# Side-chain changes in a nanobody designed against Rv2302

The target was Rv2302, an uncharacterized protein from Mycobacterium tuberculosis.

Target sequence: MHAKVGDYLVVKGTTTERHDQHAEIIEVRSADGSPPYVVRWLVNGHETTVYPGSDAVVVTATEHAEAEKRAAARAGHAAT

Starting nanobody, numbered sequentially along the chain: EVQVVESGGGLVQPGGSLRLSCAASGFSFETVDTIIGWYRQAPGNQHERVAIIYSRNYTFYPDSVKGRFTISRDNAKNTGYLQMNSLKSEDTAVYYCATIVLLSGHGPEFYWGQGTQVTVSS

Predicted complex (target, then binder):
């Protein structure tokens, strides 16, 4: 598993609620992008160090980077 | 189709207050985990996050606005708010609302409004 700062970690829900947990990766200590990661959980903004298991995936920052570019240029014209 | 529309911007004197609104459509805050963020950009500056309210109603503010700005949300109205008090000339910027939708099996989805101008004239 490899990640960069600004990528998202999605942890699959295993409860009856079935809600995935989303986190923003805010620190990667390794040179090759391997765990552990410091993440900020998107449900509450809390920051923790995570060693992701098989129930977790990394989602690239491509969509996030595009959203930041659109906001920087002119958010209104970037609506889909 | 998801839409996000900001309102409430305008011209205000230093020390004054404004309340911005962020109305979303195409999904429901009551049924989909949603983060609301307010961002601003002034000429010559990068975008700055000025407030975030997470789906569990936790909030974050950078030091530049902490104690003066308050983010809130009304999920039944599908609307977020930014209360801006004790406004200063350096708060002059275009303010953008982003709704960040957390869907199962997907990364976060970002939806941005067109922006609303806030001008604090000394």
């Amino acid at each position: 598993m490899h990640a960069k700062v600004g990528d998202y970690l999605v942890v699959k829900g295993t409860t009856t609620e079935r809600h995935d947990q989303h986190a923003e990766i805010i620190e990667v200590r390794s040179a090759d992008g391997s765990p552990p990661y410091v993440v900020r959980w998107l449900v509450n903004g809390h920051e923790t160090t995570v060693y992701p298991g098989s129930d977790a995936v990394v989602v690239t920052a491509t969509e996030h980077a595009e959203a930041e570019k659109r906001a920087a240029a002119r958010a209104g014209h970037a609506a889909t | 189709e998801v839409q996000v529309v900001e309102s409430g911007g305008g011209l205000v004197q230093p020390g004054g207050s404004l309340r911005l609104s962020c109305a979303a459509s195409g999904f429901s805050f009551e049924t989909v985990d949603t983060i609301i963020g307010w961002y601003r950009q002034a000429p010559g500056n990068q975008h700055e996050r000025v407030a975030i309210i997470y789906s569990r109603n936790y909030t974050f503010y950078p030091d530049s606005v902490k104690g003066r700005f308050t983010i809130s949300r009304d999920n039944a109205k599908n609307t977020g708010y930014l209360q801006m008090n004790s406004l200063k000339s350096e708060d002059t910027a275009v303010y953008y609302c982003a709704t960040i939708v957390l869907l199962s099996g997907h990364g976060p989805e970002f939806y941005w409004g067109q922006g609303t101008q806030v001008t604090v004239s000394s």

All structures and binding effects described here were predicted, and none was measured.

## 1. Ser104 to Asp

With Ser104 changed to Asp in the binder's CDR3 loop, predicted binding came out stronger than for the starting design. The starting nanobody could not be placed reliably on the target, so there were no serine contacts to compare. Asp104 lay against target His19 and Asp20, forming hydrogen bonds to His19 and to the backbone of Asp20.

A carboxylate accepts hydrogen bonds well, which may have outweighed the nearby negative charge of target Asp20. This variant became the parent, the best design so far and the basis for further changes.

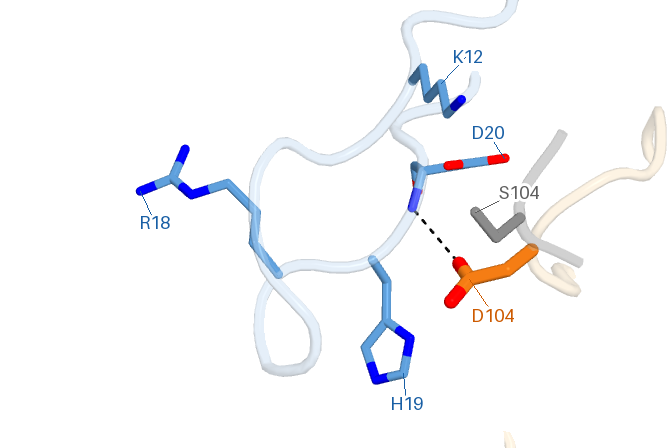
Ser104 to Asp, with the old side chain in gray, the new one in orange, and target Lys12, Arg18, His19 and Asp20 in blue. The close-ups each come from a single predicted structure, whose polar contacts are dashed; the text follows the consensus of the predictions, so the two can differ.

## 2. Asp104 to Asn

Changing Asp104 to Asn was predicted to leave binding about the same. Asparagine is close to aspartate in shape and also forms hydrogen bonds, but carries no charge, so the tie suggested that a negative charge was not essential. The variant's placement was uncertain, however, and it was unclear whether the bonds to target His19 and Asp20 survived. The parent kept Asp104.

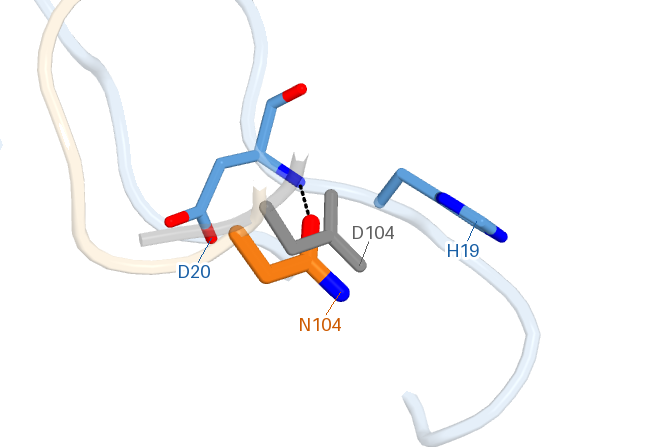
Asp104 to Asn, beside target His19 and Asp20.

## 3. Asp104 to Lys

With Asp104 changed to Lys, the computed affinity fell. A positive side chain might have seemed a natural partner for target Asp20, but the aspartate's defined contacts gave way to a complex that could not be modelled reliably. Lysine's length or charge may have suited this site less well than a short polar group. Asp104 stayed.

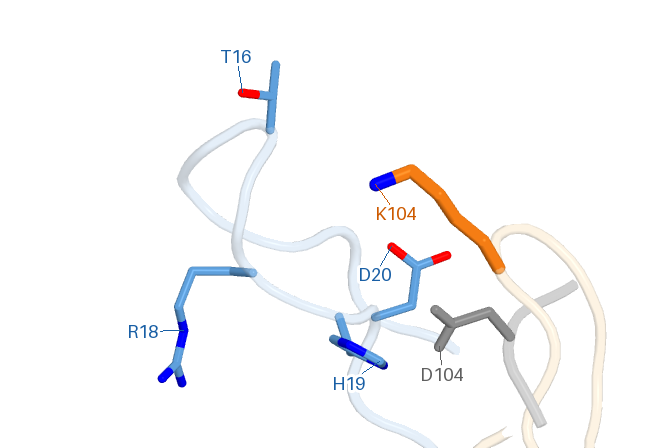
Asp104 to Lys, with target Thr16, Arg18, His19 and Asp20.

## 4. Tyr58 to Gly

With Tyr58 changed to Gly in CDR2, the binder was expected to bind far more tightly. The tyrosine had rested against target Asn44 and His46, whereas glycine only grazed Asn44. The binder shifted, and in CDR3 both Pro108 and Phe110 gained backbone hydrogen bonds to the backbone of target Thr62. Phe110 also traded its packing against target His64 for Ala61.

The bulky ring may have held the binder in a less favorable position, so that giving up a local contact let another loop fit better. Gly58 was carried forward.

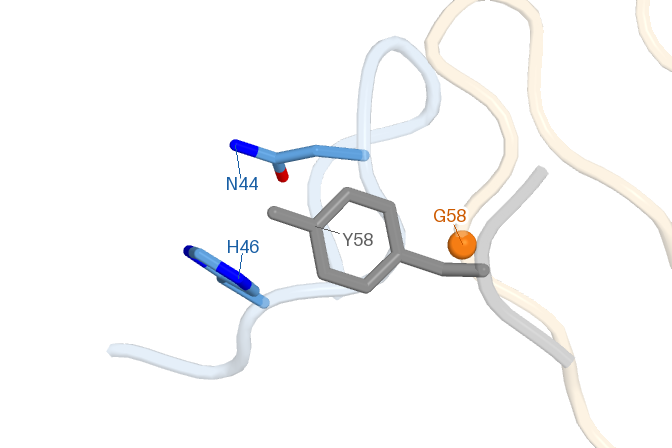
Tyr58 to Gly, beside target Asn44 and His46.

## 5. Arg56 to Leu

For Arg56 to Leu in CDR2, the prediction was much weaker binding than the parent's. Locally, little was lost: leucine kept the backbone hydrogen bond and packing with target Val43, and added contact with Asn44. But the binder moved, and CDR3 gave up its bonds to target Thr62 and its contact with Ala61, settling against Glu63 and His64.

Replacing a flexible, charged side chain with a branched, nonpolar one apparently undid the arrangement gained in round 4. The parent retained Arg56.

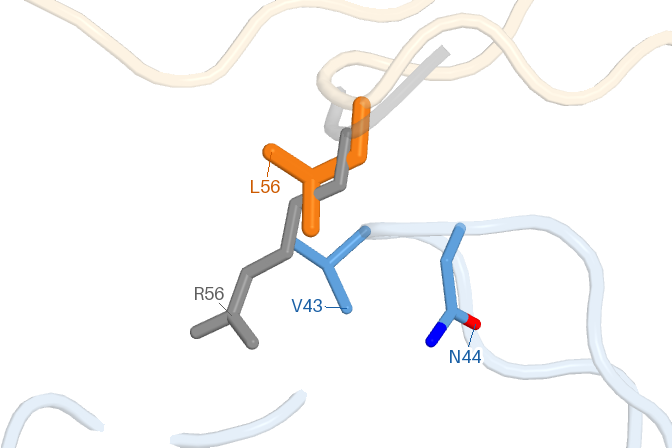
Arg56 to Leu, beside target Val43 and Asn44.

## 6. Thr31 to Arg

The Thr31 to Arg change in CDR1 seemed to hurt predicted binding. Neither residue made a lasting contact with the target. Elsewhere, binder Phe110 lost contact with target Tyr8, binder Trp112 lost its backbone hydrogen bond with target His64, and binder Gln114 left target Ala67. The contacts did not explain how position 31 produced these effects. Thr31 was kept.

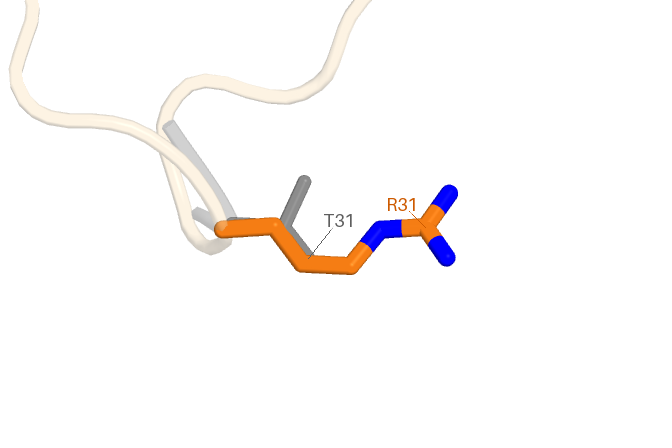
Thr31 to Arg, with no target residue near enough to be drawn.

## 7. Leu102 to Met

With Leu102 changed to Met in CDR3, modelled binding came out far weaker than for the parent. Leucine had nestled against target His22 and Leu42, while the methionine variant had no dependable placement. Both side chains are hydrophobic, so shape probably mattered: leucine is compact and branched, and methionine is longer and more flexible. Leu102 stayed.

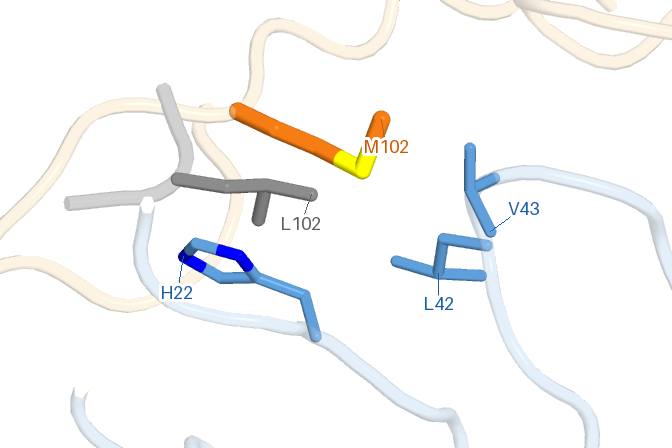
Leu102 to Met, with target His22, Leu42 and Val43.

## 8. Leu102 to Tyr

Changing Leu102 to Tyr was predicted to lower binding sharply. Again, no trustworthy arrangement replaced leucine's fit against target His22 and Leu42. Since both a flexible chain and a large aromatic ring fared badly, this patch appeared to favor leucine's particular size and branching. The parent was unchanged.

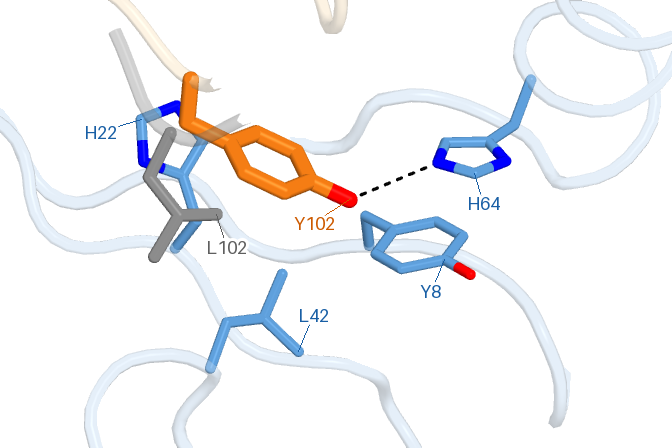
Leu102 to Tyr, with target Tyr8, His22, Leu42 and His64.

## 9. His106 to Asn

With His106 changed to Asn in CDR3, the computed affinity fell steeply. Both residues hydrogen-bonded to target His22 through their backbone, so the direct contact did not explain the loss. The binder shifted, breaking the bond from its Pro108 to target Thr62 and drawing its Phe110 away from target Tyr8 and Ala61. Its framework residues His47 and Tyr96 gained contacts with target His77.

The histidine ring may have helped to maintain the loop's shape. His106 was retained.

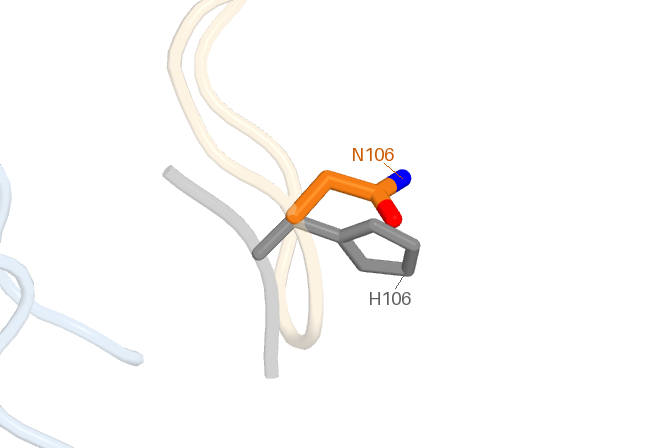
His106 to Asn, with no target residue close enough to be shown.

## 10. Pro108 to Phe

With Pro108 changed to Phe in CDR3, the binder was expected to bind far less tightly. Proline had touched target Tyr8, His22 and Leu42 while bonding to the backbone of Thr62. Phenylalanine kept Tyr8 and His22 and reached His64, but lost Leu42 and Thr62. As the binder moved, its Arg49 lost a salt bridge to target Glu24, and its His106 lost the bond to target His22.

New framework contacts with target His77 and Thr80 evidently did not compensate. Proline's small ring restricts the backbone, and it probably supplied both a close fit and a suitable loop geometry. Pro108 stayed.

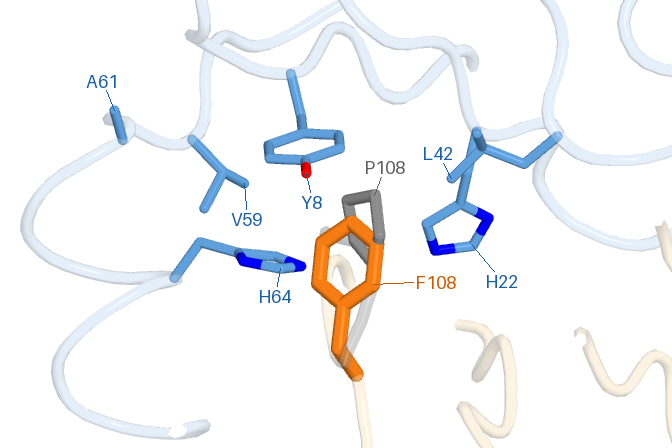
Pro108 to Phe, among target Tyr8, His22, Leu42, Val59, Ala61 and His64.

## 11. Ser55 to Val and Gly58 to Asn

For Ser55 to Val together with Gly58 to Asn, both in CDR2, the prediction was weaker binding. Valine kept the backbone pairing with target Val43, but replaced serine's side-chain hydrogen bond with packing against that residue. Asn58 pressed against target Asn44, which glycine had only brushed. The binder shifted, losing the CDR3 contacts with target Thr62 and Ala61 as its Phe110 moved onto target His64 and Glu68.

This resembled a reversal of round 4 and fitted the idea that position 58 was best kept small, although the paired changes prevented assigning blame. Neither was carried forward from this round.

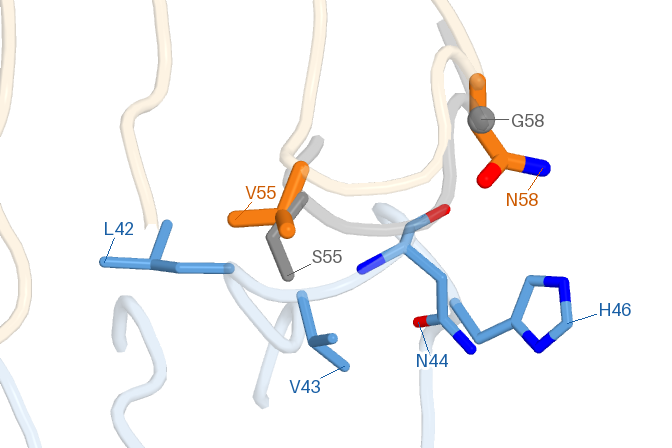
Ser55 to Val and Gly58 to Asn, with target Leu42, Val43, Asn44 and His46.

## 12. Leu103 to Tyr

The Leu103 to Tyr change in CDR3 appeared to weaken modelled binding. The backbone hydrogen bond to target His22 survived, but the binder repositioned. Its Arg49 lost the salt bridge to target Glu24, and its Pro108 lost target His22 and Thr62, while its Phe110 and Trp112 picked up contacts around target His64, Glu68 and Ala71. The larger ring may have acted indirectly by altering how the loop sat. Leu103 was kept.

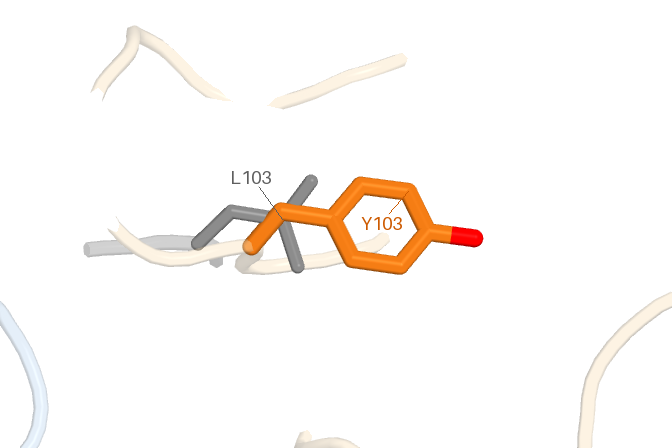
Leu103 to Tyr, with no target residue near enough to appear.

## 13. Ile35 to Val and Ser55 to Val

With Ile35 to Val in CDR1 and Ser55 to Val in CDR2, predicted binding came out stronger than for the parent. The smaller Val35 still touched target Leu42. Val55 again traded serine's side-chain bond for packing against target Val43, and this time its backbone paired with Leu42 as well as Val43. Binder Trp112 lost its backbone bond to target His64.

Valine favors an extended backbone, which may have suited pairing with this stretch of the target. Neither change was tried alone, and Val55 had also been part of the poorer variant in round 11, so the credit belonged to the pair. Both entered the new parent.

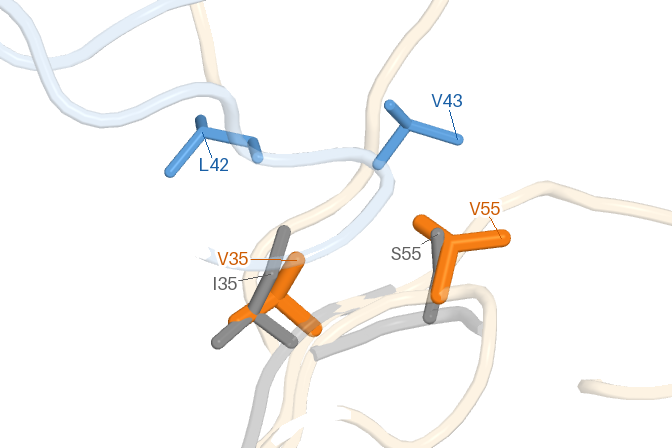
Ile35 to Val and Ser55 to Val, beside target Leu42 and Val43.

## 14. Asp104 to Ser

Changing Asp104 back to Ser was predicted to leave binding about the same. Serine only skimmed target His19 and Asp20, giving up aspartate's hydrogen bonds but also removing the like-charge pairing with Asp20. Elsewhere, binder Glu1 gained a salt bridge to target Lys69, binder Val2 met target Ala78, and binder Arg56 approached the similarly charged target Arg18.

These effects may have cancelled, or the interface may have come to depend less on position 104 than it had in round 1. The parent kept Asp104.

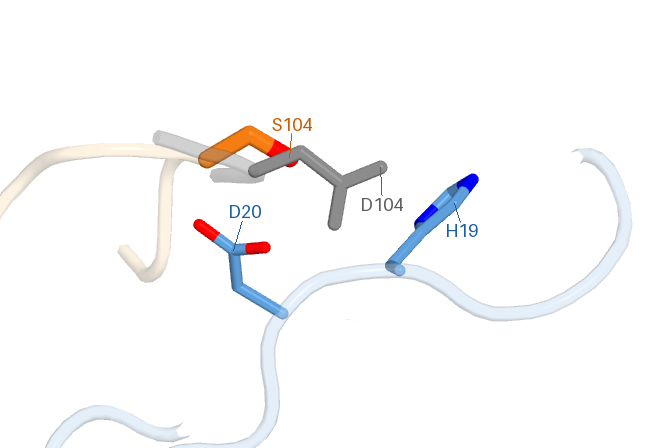
Asp104 to Ser, beside target His19 and Asp20.

## The best design and what the target favored

The best design came from round 13 and was predicted to bind far better than the start. It carried Ile35 to Val, Ser55 to Val, Tyr58 to Gly and Ser104 to Asp, and its interface was modelled with confidence.

Final sequence: EVQVVESGGGLVQPGGSLRLSCAASGFSFETVDTVIGWYRQAPGNQHERVAIIYVRNGTFYPDSVKGRFTISRDNAKNTGYLQMNSLKSEDTAVYYCATIVLLDGHGPEFYWGQGTQVTVSS

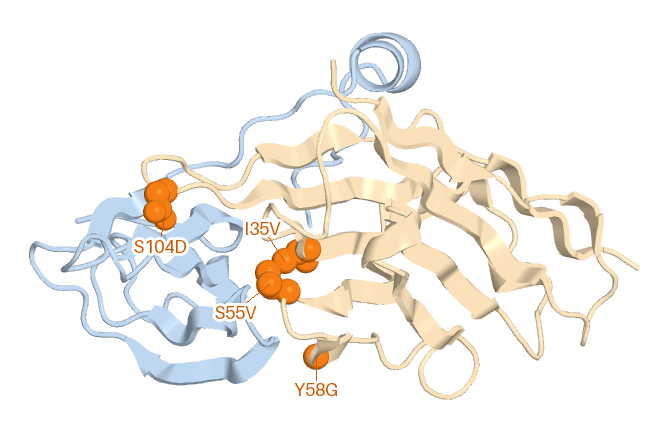
The final complex, with the target in pale blue, the binder in pale orange, and the side chains that differ from the start as orange spheres.

The predictions favored a CDR3 with compact, nonpolar Leu102 and Pro108 against target His22 and Leu42, aromatic Phe110 against target Tyr8 and Ala61, and backbone bonds to target Thr62. Binder His106 and Leu103 were worth keeping even though they bonded through their backbones. Position 104 suited a short polar side chain, with aspartate's advantage depending on the rest of the design.

In CDR2, they favored glycine at 58 and backbone pairing from Val55 and Arg56 to target Val43, with Val55 accompanied by Val35 in CDR1. The binder's Tyr54 and Phe60 lay against target Arg40, its Arg49 formed a salt bridge with target Glu24, and its Trp112 bonded to target Glu63, though none of these positions was varied.

The predictions argued against lysine at 104, bulk at 58, leucine at 56, arginine at 31, asparagine at 106, methionine at 102, and aromatic replacements at 102, 103 or 108. Added contacts elsewhere repeatedly failed to make up for a shift that cost CDR3 its backbone pairing with target Thr62.